Q: The target is a probable Fe(2+)-trafficking protein from Polaromonas sp.: MARMVKCIKLGREAEGLDFPPYPGPLGKRLWEEVSKEAWADWMKQQTMLVNENRLNLADARARQYLARQMEKHFFGDGADAVQGYVPPSA

The starting binder is an antibody Fv: VH: QVQLVQSGAEVKKPGASVKVSCKASGYTFTDNEIHWVRQAPGQGLEWIGYIDPKRGRPYYNQKFKNRVTMTRDTSTSTAYMELSRLRSEDTAVYYCAREVYDEEDLVDIFDIWGQGTTLTVSS VL: DIQMTQSPSSLSASVGDRVTITCKASQSPPEAVFSTYNWYQQKPGKAPKLLIYAYSNLASGVPSRFSGSGSGTDFTLTISPVQAEDFATYYCQQDFGGLSTFGAGTKLELK

Where do they meet?

A: The site spans a proline-rich target loop, D18 to G24, and helices bearing K28, W31, Q46, R63 and Q64. Numbering is sequential along each chain and follows no antibody scheme. All structures and binding effects here are computed estimates, untested by experiment.

Q: In the first trial, do heavy-chain L106S and D108M with light-chain Y55M reduce affinity?

A: Yes, predicted affinity falls sharply. Originally, heavy-chain L106 rests against target R63 and Q64, heavy-chain D108 against target P23, and light-chain Y55 against target A58. The variant cannot be placed reliably, so its contacts are unknown.

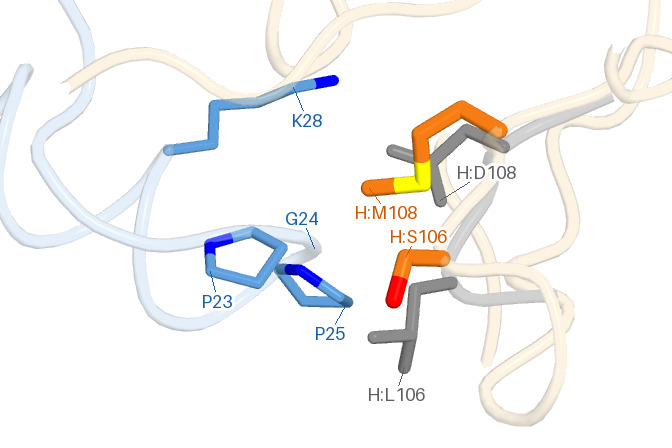
Heavy-chain D108M and L106S near target P23 and K28, with the old binder overlaid on the new pose, old side chains gray, new ones orange and target residues blue. Here and below, any dashes link polar atoms that lie close in one sampled model; only those that persist from model to model count as bonds in the text.

Q: Is heavy-chain R57F, Y101I and E104T a downgrade from the start?

A: Yes, a large predicted downgrade. The original residues meet target W31, P23 to P25, and Q64, respectively. Again no dependable pose emerges to show which loss matters.

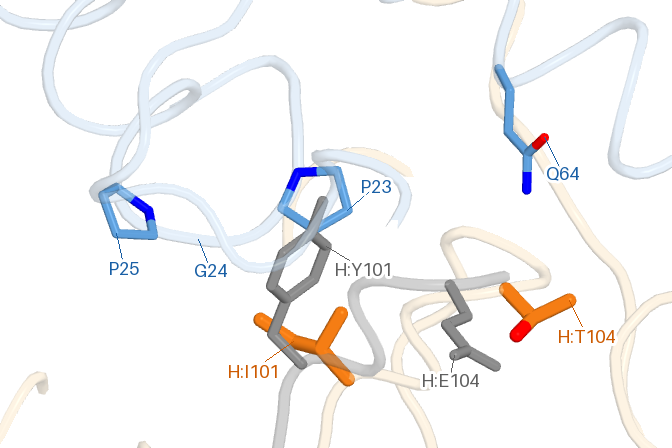
Heavy-chain Y101I and E104T with target P23, G24, P25 and Q64.

Q: Are heavy-chain D52Q, R55Y and Y59I likely to reinforce the interaction?

A: No, it is predicted to stay much the same. Heavy-chain position 59 trades target D18 and F19 for P20 and W31, while the other two positions make little contact before or after. The start remains the running best.

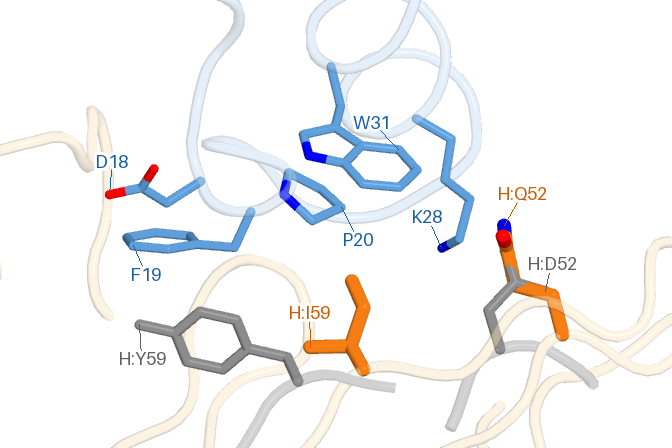
Heavy-chain Y59I and D52Q with target D18, F19, P20, K28 and W31.

Q: What's the verdict on heavy-chain E104L and D105E?

A: Favourable: predicted binding improves, making this the running best. The two positions keep their backbone hydrogen bonds to target Q64 and R63, and heavy-chain E105 adds a salt bridge to that arginine. Glutamate's longer reach may help, though neither substitution is tested alone.

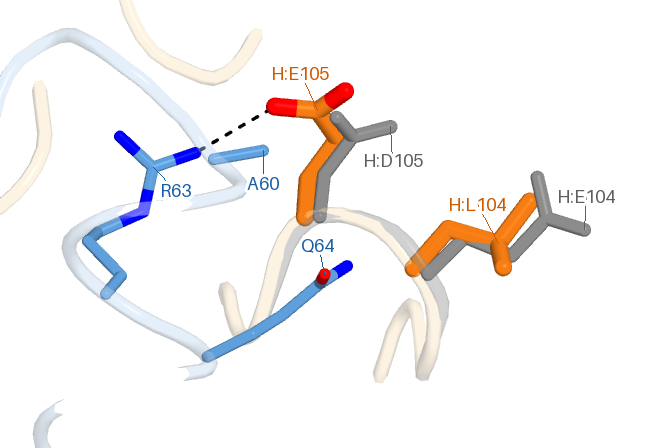
Heavy-chain D105E and E104L with target A60, R63 and Q64.

Q: Do light-chain E31Y, V33P and Y55A improve affinity?

A: No, modelled affinity drops. The tyrosine replaces a like-charge encounter with target D18 by a hydrogen bond. However, the proline loses valine's backbone hydrogen bond to target Q46, and the alanine loses target A58. These losses may outweigh the gain.

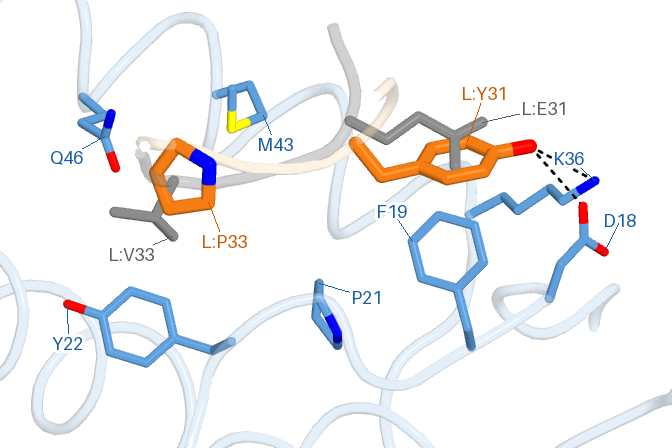
Light-chain E31Y and V33P with target D18, F19, Y22, K36 and Q46.

Q: Do heavy-chain E105Q and L106V with light-chain Y55L reduce affinity?

A: No, they raise predicted affinity, and all three join the running best. The valine keeps target R63 and Q64 and adds Y22 and P23, whose rings plausibly suit a compact hydrophobic group. Heavy-chain D108 also gains a hydrogen bond to the target G24 backbone. The glutamine gives up the salt bridge to target R63 and light-chain L55 leaves target A58, so neither contact appears essential.

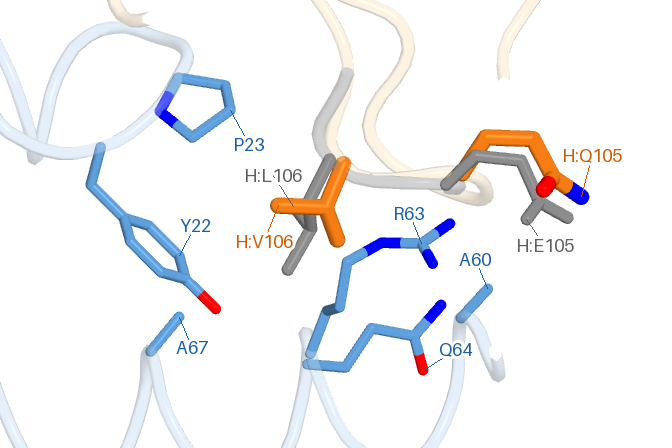
Heavy-chain L106V and E105Q with target Y22, P23, R63 and Q64.

Q: Should light-chain E31Y with V33P count as a downgrade from the running best?

A: Yes, a slight one in the predictions. The tyrosine lies against target F19 and P21 but loses a hydrogen bond to the target D18 backbone. Proline, which lacks an amide hydrogen, loses valine's backbone bond with target P21, a possible cost.

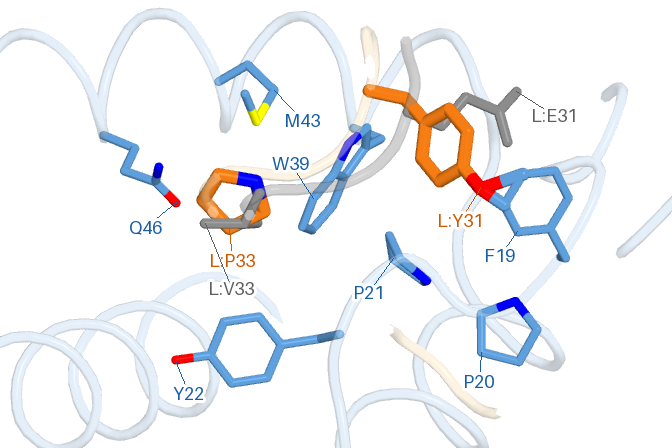
Light-chain V33P and E31Y with target F19, P21, Y22, W39 and Q46.

Q: Are heavy-chain E33D and F110M with light-chain G97P likely to reinforce the interaction?

A: Yes, it is expected to strengthen, and this becomes the running best. The proline settles against target P21, where glycine only skimmed the loop. The pose shifts: heavy-chain D33 keeps the salt bridge to target K28, and heavy-chain D52 replaces heavy-chain E99 as its other partner. Heavy-chain position 110 has no stable contact either way. Proline may stiffen its own loop, but the credit cannot be divided.

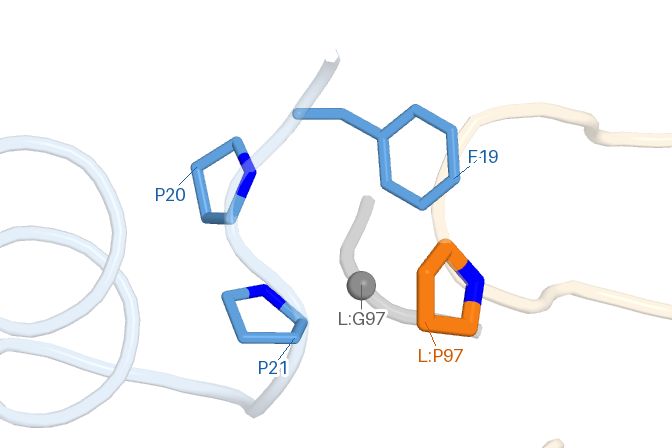
Light-chain G97P with target F19, P20 and P21, the old binder overlaid on the new pose.

Q: What's the verdict on heavy-chain R55S and Q105E with light-chain V33P?

A: Unfavourable, with weaker predicted binding. Serine loses arginine's salt bridge to target E32. The glutamate restores a salt bridge to target R63 and the proline meets target W39, M43 and Q46, but the target loop loses contacts at F19, P23 and G24, which may matter more.

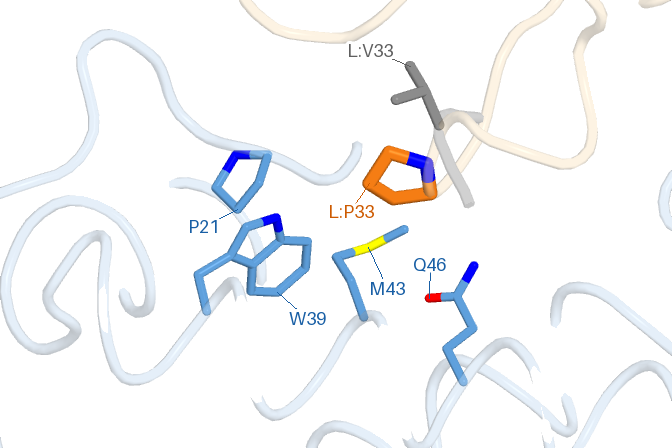
Light-chain V33P with target P21, W39, M43 and Q46.

Q: Do heavy-chain D33E and V107W with light-chain G98I improve affinity?

A: No, computed affinity drops steeply, with no trustworthy pose. Glutamate at heavy-chain 33 pairs with target K28 in earlier designs, so suspicion falls on the two bulkier substitutions. They replace residues that only graze target P23, R63 and F19, and may not fit.

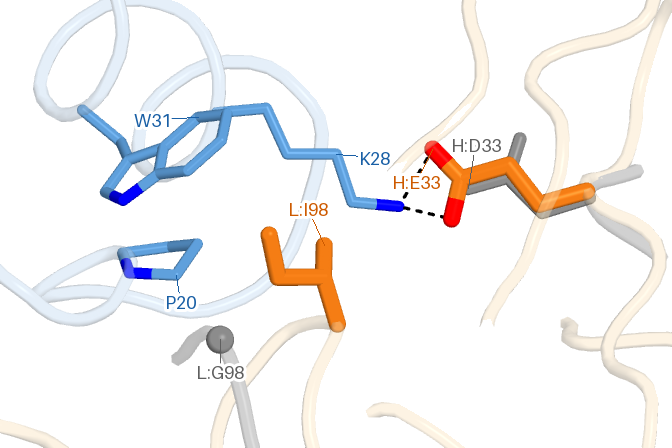
Light-chain G98I and heavy-chain D33E with target P20, K28 and W31, the old binder overlaid on the new pose.

Q: Do heavy-chain D33Q and Y59N with light-chain V33M reduce affinity?

A: No, predicted affinity is about level, and the running best stands. Both salt bridges to target K28 vanish, the asparagine scarcely reaches target F19, and the methionine stays peripheral. New heavy-chain contacts with target R3, W31 and G84 may compensate.

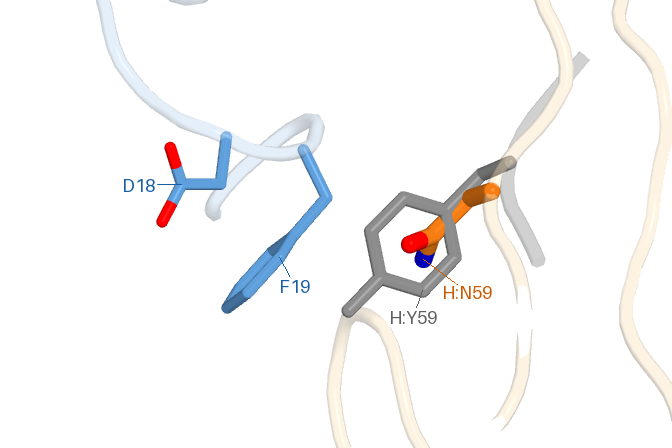
Heavy-chain Y59N with target D18 and F19.

Q: Is heavy-chain R57K, Q105E and V106G a downgrade?

A: Yes, a predicted downgrade. Lysine keeps target W31, and glutamate pairs with target R63. Glycine, however, has no side chain to replace valine's packing against target Y22, R63 and Q64, and light-chain F34 loses target P23 and R63. Looser packing is a plausible cause.

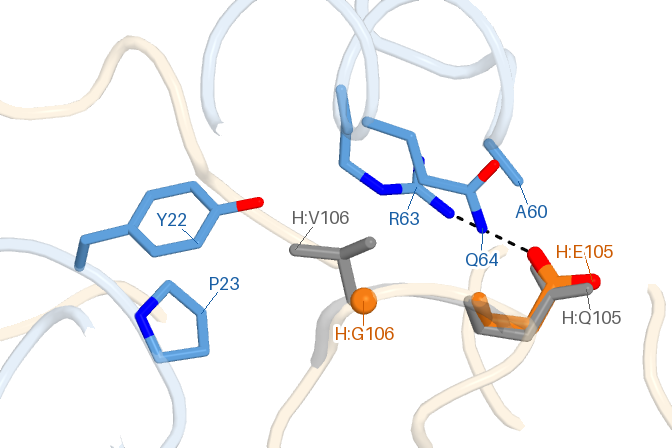
Heavy-chain V106G and Q105E with target Y22, P23, R63 and Q64.

Q: Are heavy-chain Y101L and light-chain A32L likely to reinforce the interaction?

A: No, they are expected to undermine it. The heavy-chain leucine keeps target P23 and G24 but loses P25, while the light-chain leucine trades target M43 for T47 and V50. The hydrogen bond to target G24 also goes. A flat aromatic ring may cover the prolines better, though either substitution could be responsible.

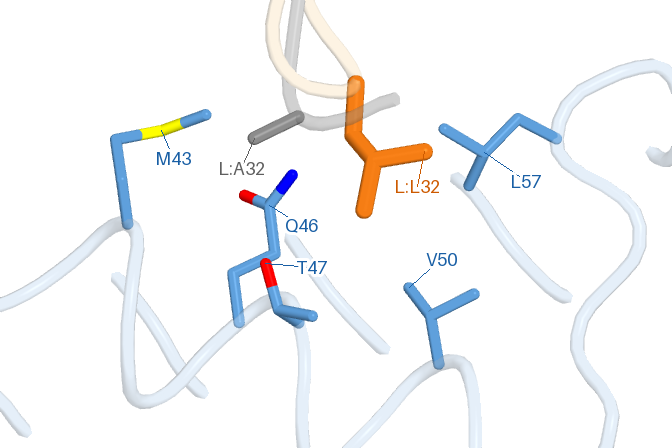
Light-chain A32L with target M43, Q46, T47 and V50.

Q: What's the verdict on heavy-chain Y50F, L104Q and D108Y?

A: Unfavourable: modelled binding weakens. The phenylalanine remains marginal, the glutamine keeps the backbone bond to target Q64, and the new tyrosine retains target P23 and G24. Light-chain P97 loses target P21, but the contacts otherwise explain little.

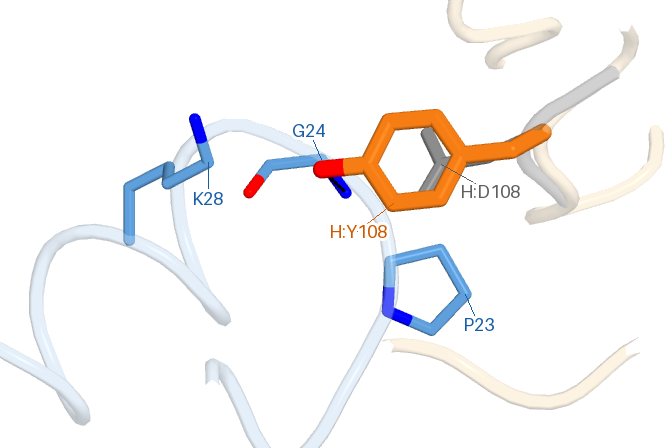
Heavy-chain D108Y with target P23, G24 and K28.

Q: Does heavy-chain Y50I with light-chain V33E and F34D improve affinity?

A: No, predicted affinity is steady, and nothing is kept. The isoleucine gains a firmer contact with target F19 and the glutamate stays peripheral, while aspartate forfeits phenylalanine's packing against target Y22, P23 and R63. The contacts leave it unclear why that loss is tolerated.

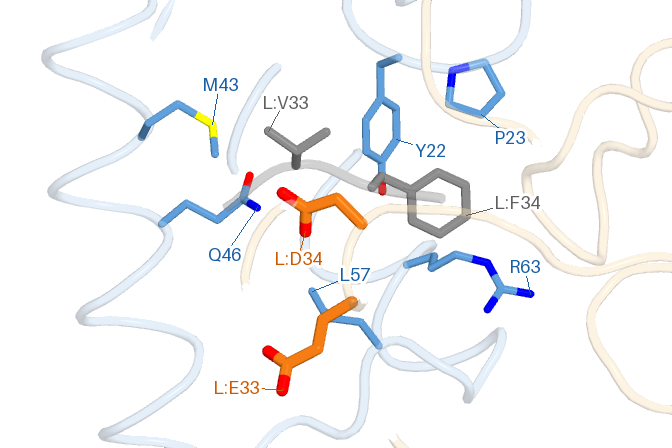
Light-chain F34D and V33E with target Y22, P23, M43, L57 and R63.

Q: Do heavy-chain L104E and light-chain E31Y reduce affinity?

A: No, computed affinity hardly changes, so the running best stays. The tyrosine lies against target T47 and V50 and hydrogen-bonds to N51, a patch the old glutamate only brushed. Heavy-chain position 104 still bonds to target Q64 through its backbone, which may explain its tolerance.

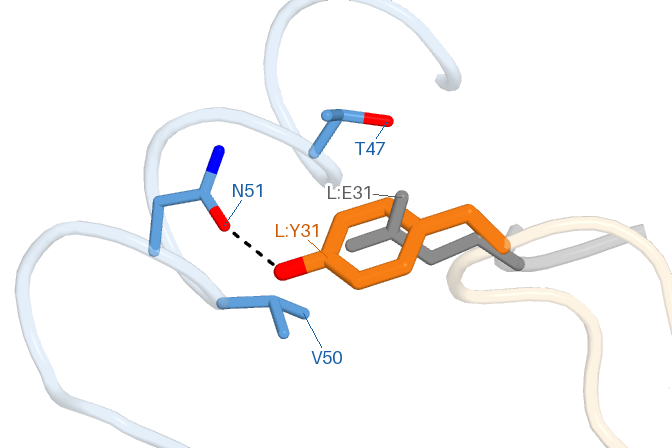
Light-chain E31Y with target T47, V50 and N51.

Q: Are heavy-chain R55Y and V107D with light-chain E31W a downgrade?

A: Yes, a large predicted downgrade. The tyrosine loses arginine's contacts with target K28 and E32, the tryptophan turns to target P21 and W39, and light-chain F34 loses target Y22 and P23. The aspartate puts a charge beside nonpolar target P23, which may be costly.

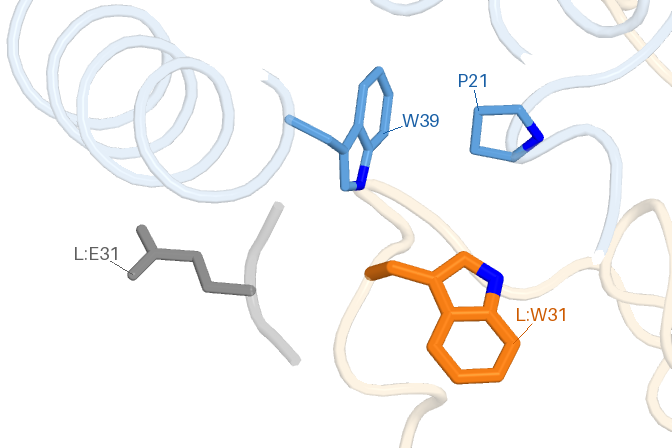
Light-chain E31W with target P21 and W39, the old binder overlaid on the new pose.

Q: Are heavy-chain R55S and L104E with light-chain E31Y likely to reinforce the interaction?

A: No, it is predicted to stay about as it is. The tyrosine again meets target T47, V50 and N51, and the backbone bond to target Q64 persists. Serine loses the salt bridge to target E32, but heavy-chain R57 takes it over. Since the other two substitutions are neutral together, heavy-chain R55 looks dispensable here.

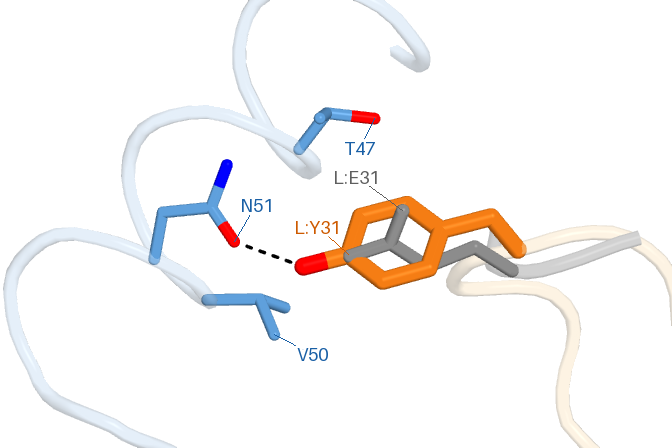
Light-chain E31Y beside target T47, V50 and N51.

Q: Which design is best overall?

A: The one from the eighth trial, predicted to bind far better than the start, with a confidently modelled interface. It carries heavy-chain E33D, E104L, D105Q, L106V and F110M, plus light-chain Y55L and G97P.

Its sequence is: VH: QVQLVQSGAEVKKPGASVKVSCKASGYTFTDNDIHWVRQAPGQGLEWIGYIDPKRGRPYYNQKFKNRVTMTRDTSTSTAYMELSRLRSEDTAVYYCAREVYDELQVVDIMDIWGQGTTLTVSS VL: DIQMTQSPSSLSASVGDRVTITCKASQSPPEAVFSTYNWYQQKPGKAPKLLIYALSNLASGVPSRFSGSGSGTDFTLTISPVQAEDFATYYCQQDFPGLSTFGAGTKLELK

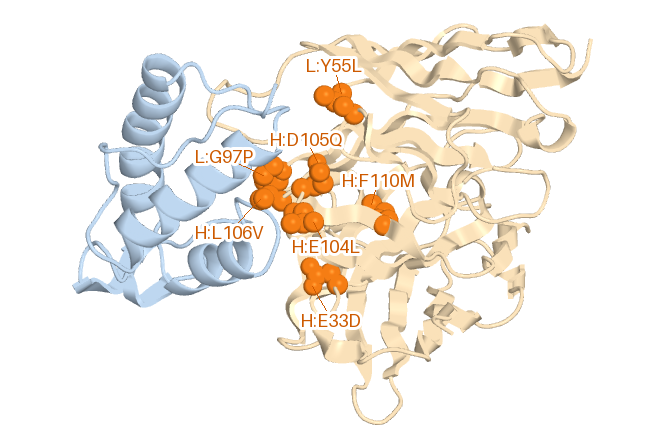
The whole final complex, with the target pale blue, the binder pale orange and side chains that differ from the start as orange spheres.

Q: What does this target want from a binder?

A: The predictions favour close packing along the target's proline-rich loop: an aromatic at heavy-chain 101, a compact hydrophobic residue at heavy-chain 106, proline at light-chain 97, and aspartate at heavy-chain 108 bonding to the target G24 backbone. Heavy-chain 104 and 105 hold target Q64 and R63 through backbone hydrogen bonds, and neutral glutamine suffices at 105. Alanine at light-chain 32 fits against target M43 and Q46.

Acids at heavy-chain 33 and 52 pair with target K28, and light-chain F34 covers target Y22, P23 and R63, though some variants lose these contacts without a predicted penalty.

The predictions disfavour variants with serine or glycine at heavy-chain 106, aliphatic residues at heavy-chain 101, tryptophan or aspartate at heavy-chain 107, or proline at light-chain 33. Each comes with other substitutions, so these preferences remain inferences.